Researcher: The surface this minibinder covers is a largely hydrophobic patch of helices and loops on a putative GAF sensor protein from Actinoplanes.

Target sequence: MRTDLYDRLADPARLIELARYDLGSDRLRAALDEVAQRSAKLLDAPASLVSVLGADAQQIIGEYGLGDWVAVAQGAAAEWAVCSRTVLKGEPYCVADFSDDPQYAANPFLATAGLRSYFGVPLVTPGGLMLGAHCVVDTRRRIYTGVDLAVLSDSADEAMEALLRHRRP

Starting binder: MKGLKLMLKYLKKTFEKIKSGKIPANEESFKKAAKKIIKKLQKSGVKFTKLQKEQLSDFLVERFASQSKKDFLKKHGI

Predicted complex (target, then binder):
């Protein structure tokens, strides 16, 4: 399970593509924070992230409502990042309640934050590579709708457009 | 998400104690510091299973070790 996740994240084409982006840009961070804020507000969720997944760790590159989480958990192992499932699935990923899903039972970060639900969509390059995910999270059990998907997908497209503006030739 | 604020607060305090030498830079001392943070989180209302506490302790110890190494390198101009 753990080894399989890391082997799948270590796809060379994905990692080579990811390495082309200037993730340290203050302008990129500001744009992605705006995307996260908009998604959180439109979906009425307390928190939202834009993240990328390296070979073994999550990097949060935009956030709303989880600044304390970013300060604690930036660079945390990919097995702890819910968004790693979205990346590996390559399509929208929903968890209505983390407490109903055994794969999250050991996750102390969700417990510390009091998080119950997640909805994420992948950040997909024009070439079809999955860099990361854009998501909302909530402290309540939640079933996300097709309207929620449309909103989150539009926001993810905006996030990907911002990333492409910071892609090295 | 009150537990995250408390964890960040206690993490910062622990980093300062490690940097100053009040907490020795070794695994046993880091485990003891992690246990204190977890207990404070529990007192604030965060509920952990036994497995969650073990995973959080391991994470915190790694963070203390990583920060201690960073502080050492910076102190010696590396």
């Amino acid at each position: 399970m753990r080894t399989d996740l890391y082997d799948r994240l270590a796809d060379p084409a994905r990692l080579i593509e990811l390495a082309r982006y200037d993730l340290g840009s203050d302008r990129l961070r500001a744009a992605l924070d705006e995307v996260a804020q908009r998604s959180a507000k439109l979906l009425d969720a307390p928190a939202s992230l834009v993240s990328v997944l390296g070979a073994d760790a999550q990097q949060i590159i935009g956030e709303y409502g989880l600044g304390d989480w970013v300060a604690v958990a930036q660079g945390a192992a990919a097995e702890w990042a819910v968004c790693s499932r979205t990346v590996l699935k390559g399509e929208p990923y929903c968890v209505a309640d983390f407490s109903d899903d055994p794969q999250y039972a050991a996750n102390p970060f969700l417990a510390t934050a009091g998080l119950r639900s997640y909805f994420g969509v992948p950040l997909v390059t024009p070439g079809g590579l999955m860099l990361g995910a854009h998501c909302v999270v909530d402290t309540r059990r939640r079933i996300y709708t097709g309207v929620d998907l449309a909103v989150l997908s539009d926001s993810a497209d905006e996030a990907m457009e911002a990333l492409l503006r910071h892609r090295r030739p | 998400m009150k537990g995250l604020k408390l964890m960040l607060k206690y993490l910062k305090k622990t980093f300062e104690k490690i940097k100053s030498g009040k907490i020795p830079a070794n695994e046993e001392s880091f485990k003891k510091a992690a246990k204190k943070i977890i207990k404070k989180l529990q007192k604030s209302g965060v509920k952990f299973t036994k497995l969650q506490k073990e995973q959080l302790s391991d994470f915190l110890v790694e963070r203390f070790a990583s920060q201690s190494k960073k502080d050492f390198l910076k102190k010696h101009g590396i």

Modeller: The binder meets that patch mainly through helices 1 and 3. All structures and changes in binding described here are computed, not measured.

Researcher: Is M7N+Q55N worth making in the binder?

Modeller: Not for binding; little change is expected. Binder N55 adds a hydrogen bond to the backbone of target A106, but N7 loses methionine's contacts with target V72 and T112, and the binder shifts. Gain and loss may cancel. The start remains the running best.

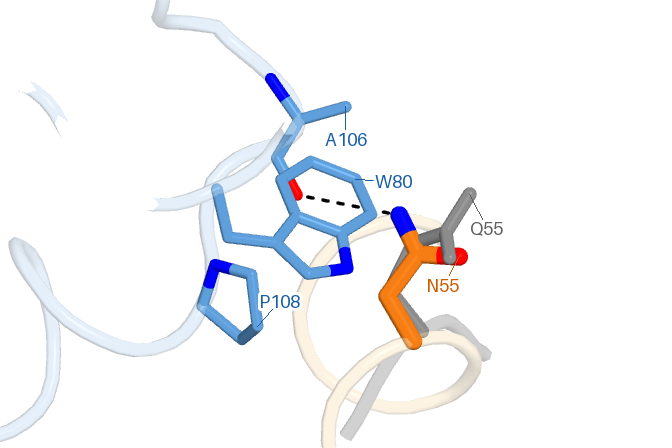
Q55N beside target W80, A106 and P108, with the old side chain gray, the new one orange and target residues blue. These views use one predicted model apiece and draw its polar contacts as dashes; the text counts only contacts that most of the models share.

Researcher: Tell me plainly whether G3S helps or harms.

Modeller: It harms predicted binding. Binder G3, in helix 1, only grazes target T112, and the serine design cannot be placed reliably. There may be little room for a side chain.

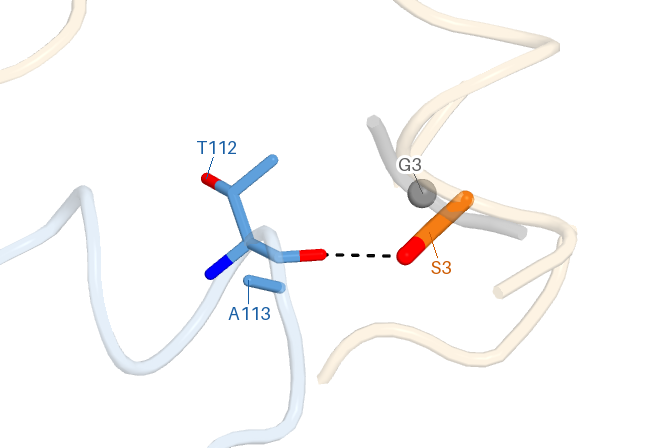
G3S near target T112 and A113.

Researcher: Is F59L an upgrade over the running best?

Modeller: No, a large predicted downgrade. Binder F59, in helix 3, rests against target V72 and F109; with leucine, no convincing binding arrangement emerges. Leucine is also hydrophobic, so the ring's size and shape probably matter.

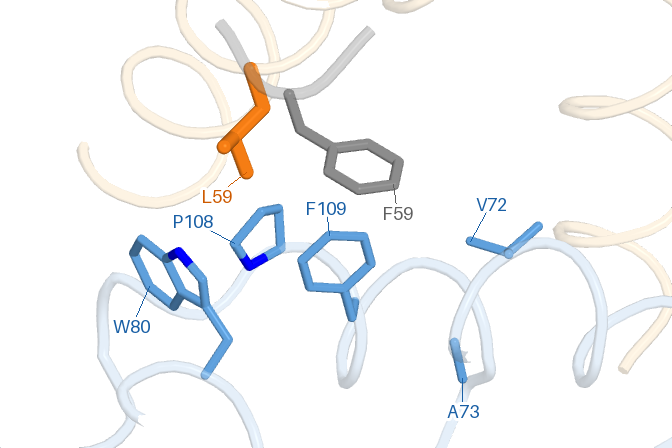
F59L among target V72, W80, P108 and F109.

Researcher: Would L51W+L56E be a step backward?

Modeller: Yes, predicted binding worsens sharply. In binder helix 3, L51 touches target A106 and L56 touches target P108. The new design has no dependable placement. Either tryptophan's bulk or a charge against proline's nonpolar ring could be responsible.

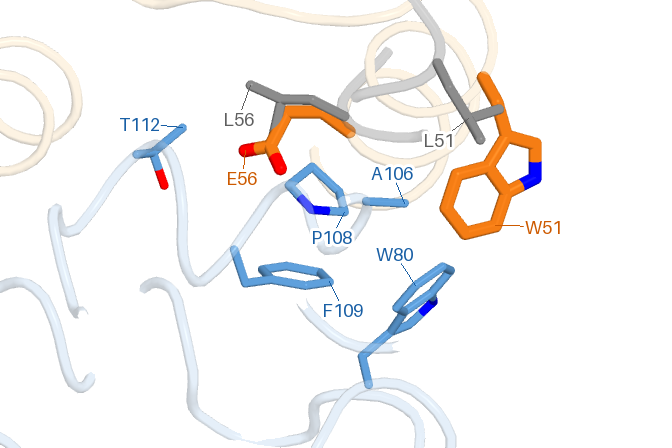
L51W+L56E near target A106, P108 and F109.

Researcher: Does L4R+L56N make a stronger binder or a weaker one?

Modeller: A much weaker one, by prediction, with no clear docking position. Binder L4, in helix 1, normally covers target W69, T112 and A113, while L56 covers target P108. Polar replacements probably suit these surfaces poorly, though neither swap is isolated.

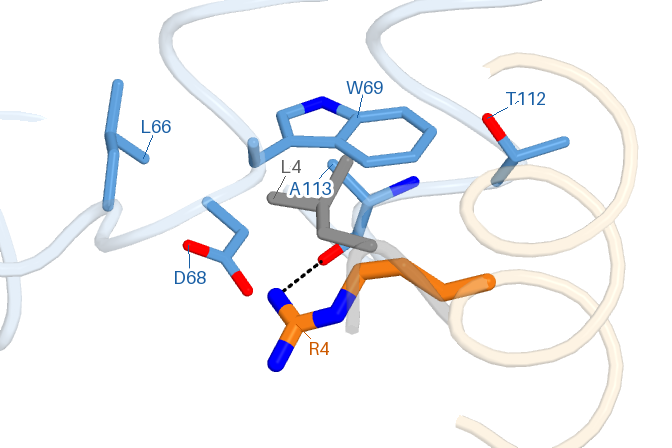
L4R near target W69, T112 and A113.

Researcher: What is your verdict on F48D: help, hindrance or neither?

Modeller: A major predicted hindrance. Binder F48 reaches from a loop onto target A111, and the aspartate design finds no reliable fit. A short, charged side chain likely cannot replace the ring's packing.

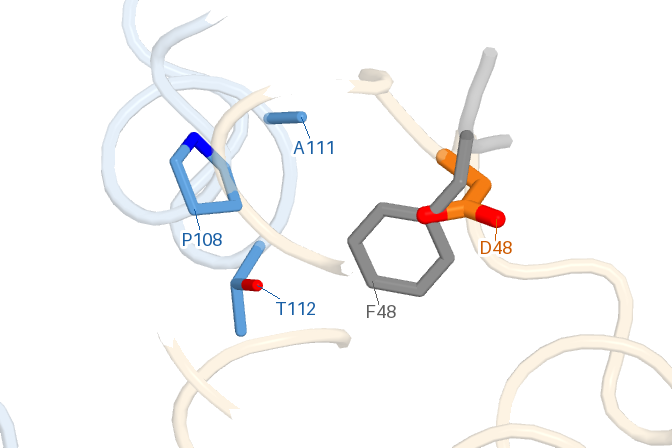
F48D laid onto the earlier design's pose, near target P108, A111 and T112.

Researcher: I'm thinking about T14S+F48Y. Worth it?

Modeller: Probably, yes; a gain in binding is predicted. Binder Y48 keeps a ring against target A111 and adds a hydrogen bond to target T112. Binder position 14, in helix 1, has no lasting contact before or after, so tyrosine is the likelier contributor, though unproven alone. Both swaps carry forward.

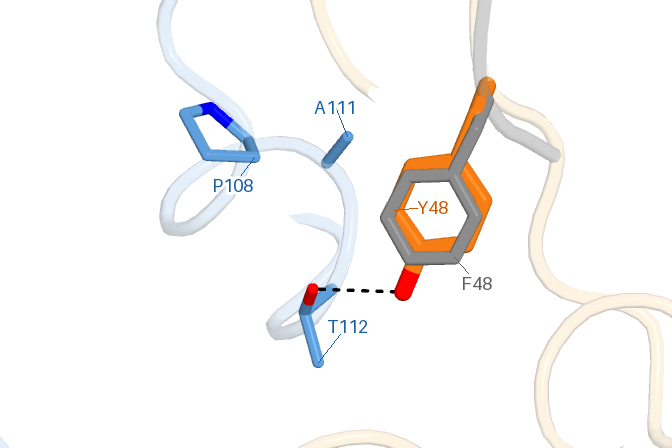
F48Y beside target P108, A111 and T112.

Researcher: Plainly, does M1L+L51E help or harm?

Modeller: It helps predicted binding, and both swaps join the running best. At the binder's tip, position 1 trades target A47 and L66 for P46 and a backbone-to-backbone hydrogen bond with A113. Binder E51 only brushes target A106, where leucine packed. Elsewhere, binder K12 gains a salt bridge to target D68, and binder F59 reaches target W69. The benefit could come from either swap.

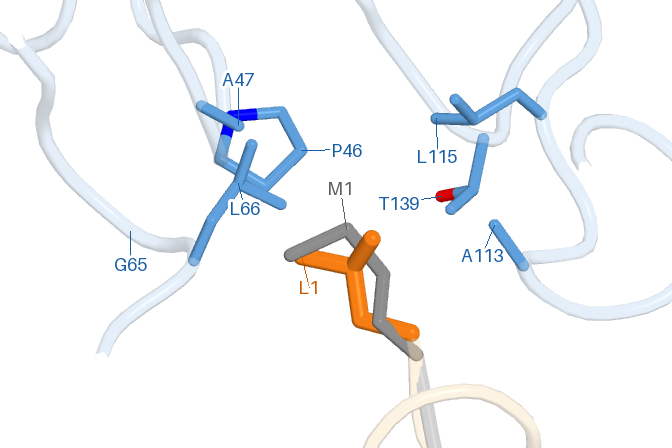
M1L among target P46, A47, L66 and A113.

Researcher: Is M7L+Q52D an upgrade?

Modeller: No, a steep predicted downgrade. Binder L7 keeps methionine's current partners, target W69 and T112. In helix 3, D52 moves glutamine's hydrogen bond from the backbone of target A105 to N107, keeping P108 but losing A106. Binder F59 also loses target W69. The shorter, charged aspartate looks suspect, but leucine may contribute.

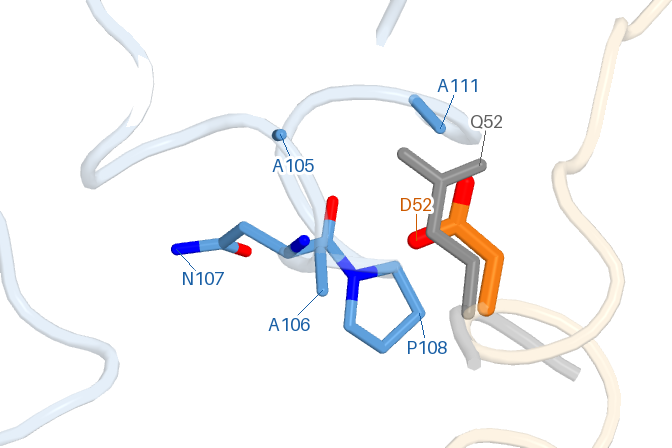
Q52D beside target A105, A106, N107 and P108.

Researcher: Would Q55N alone be a step backward?

Modeller: No, a predicted step forward, and it is kept. In binder helix 3, N55 retains glutamine's contacts with target W80 and P108 and adds a hydrogen bond to the backbone of target A106. The shorter side chain seems to position its amide better.

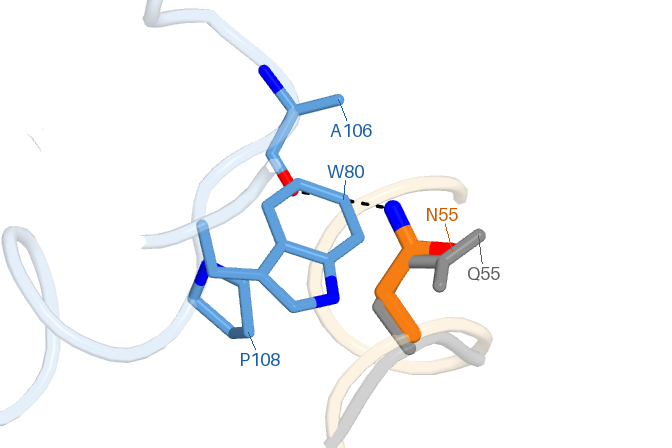
Q55N beside target W80, A106 and P108.

Researcher: With M7N alone, is the binder stronger or weaker than the running best?

Modeller: Much weaker, by prediction. Binder M7, in helix 1, lies against target W69 and T112, whereas asparagine holds neither. The binder shifts: its L4 loses those same partners, and its L1 loses the bond to target A113. Methionine's nonpolar length probably helps seat the helix, and its loss may have masked Q55N's benefit earlier.

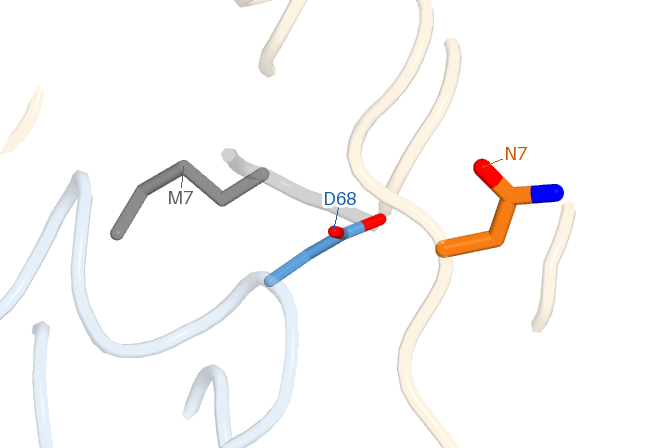
M7N near target D68, with the old binder laid onto the new pose.

Researcher: And your verdict on M7N+R63K?

Modeller: A severe predicted hindrance. In binder helix 3, K63 keeps arginine's hydrogen bonds to the backbone of target V72 and Q74 and adds A71. But binder N7 leaves target W69 and T112, merely skimming D68, and the binder moves again, pulling its L4 off target T112 and A113. Losing methionine could explain the drop by itself.

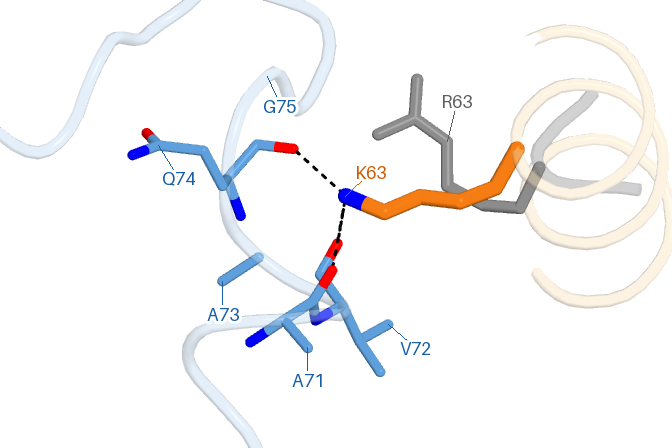
R63K beside target A71, V72 and Q74.

Researcher: Is N55Y+F59V worth trying?

Modeller: Probably not; binding is predicted to fall heavily, with no trustworthy placement. Tyrosine removes the binder amide that bonds to target A106, and valine removes the ring spanning target W69, V72 and F109. The latter echoes F59L, though either swap could hurt.

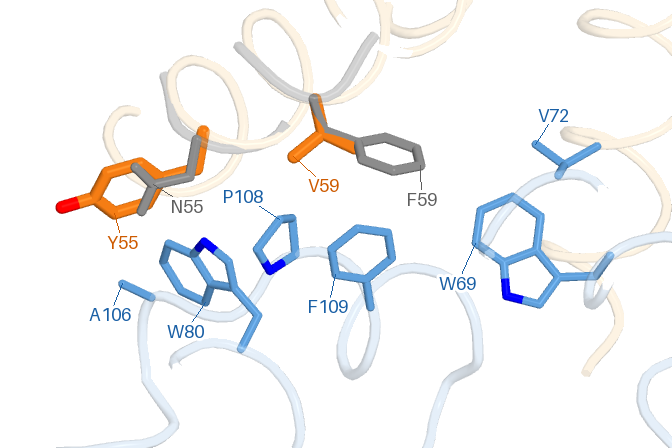
N55Y+F59V among target W69, V72, W80, A106 and F109.

Researcher: Tell me whether L8K+K12Q helps or harms.

Modeller: Neither, really, in the predictions. Along binder helix 1, Q12 gives up the salt bridge to target D68, while K8 forms one where leucine only packed, also touching target A71 and V72. Relocating the charge seems an even trade, despite binder L4 losing target T112 and binder R63 losing target Q74. Neither swap is kept.

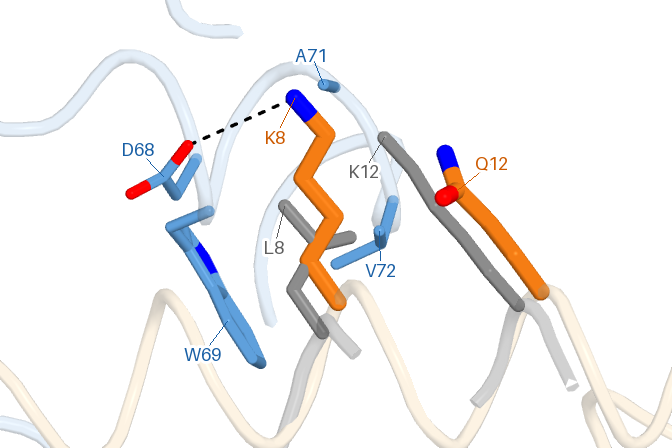
L8K+K12Q near target D68, A71 and V72.

Researcher: Is V46I an upgrade?

Modeller: No, a predicted sideways move, so valine stays. Binder V46, in a loop, just grazes target A111 and T112. The larger isoleucine settles against T112, but binder F59 loses target V72, perhaps offsetting that.

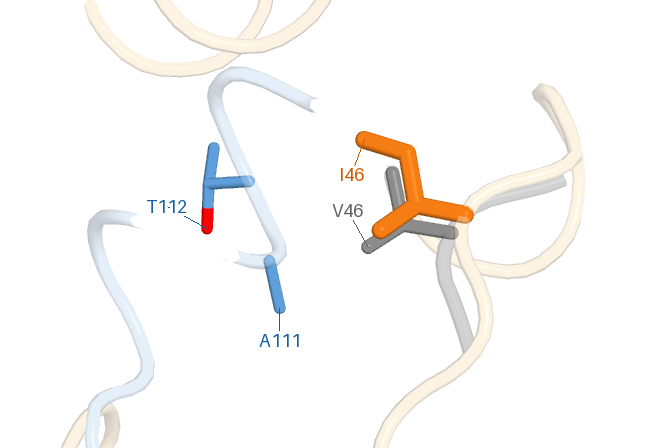
V46I beside target A111 and T112.

Researcher: Would S66E be a step backward?

Modeller: No, predicted binding more or less stands still, and serine stays. Neither residue at this spot in binder helix 3 keeps contact with the target, so the added charge probably has nothing to engage.

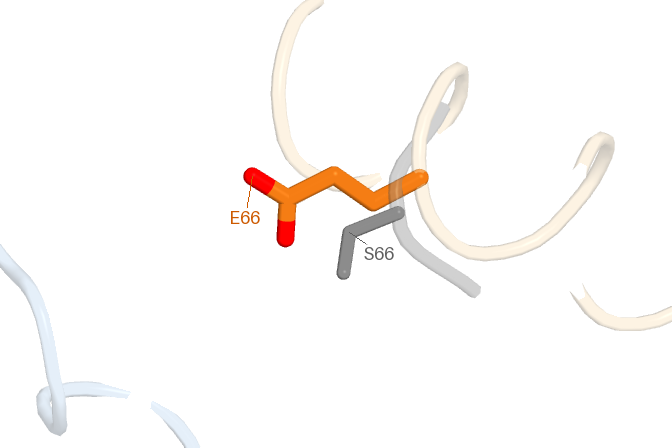
S66E, with no target residue close enough to draw.

Researcher: Which design is best overall?

Modeller: The one carrying M1L+T14S+F48Y+L51E+Q55N. It is predicted to bind far better than the start, with a confidently modelled interface.

Final binder: LKGLKLMLKYLKKSFEKIKSGKIPANEESFKKAAKKIIKKLQKSGVKYTKEQKENLSDFLVERFASQSKKDFLKKHGI

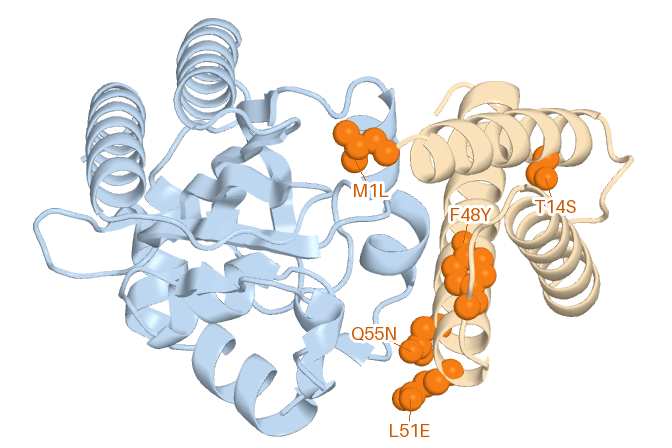
The whole final complex, target pale blue and binder pale orange, with side chains that differ from the start as orange spheres.

Researcher: What does this target want from a binder?

Modeller: The predictions favor nonpolar packing supported by well-placed hydrogen bonds. Binder L4 and M7 cover target W69 and T112, binder L56 covers target P108, and the aromatic binder F59 spans target W69, V72 and F109.

Around those, they favor tyrosine at binder 48, packing against target A111 while bonding to T112, and the amides of binder Q52 and N55, bonding to the backbone of target A105 and A106. Binder L1 and R63 also engage the target's backbone, and a lysine at binder 8 or 12 can pair with target D68.

They argue against shrinking binder F59, putting short polar residues at 7 or 48, or replacing G3 with serine. Polar swaps at binder 4 and 56, along with L51W, M7L, Q52D and N55Y, also fare badly, but only appear in pairs, so their individual costs remain uncertain.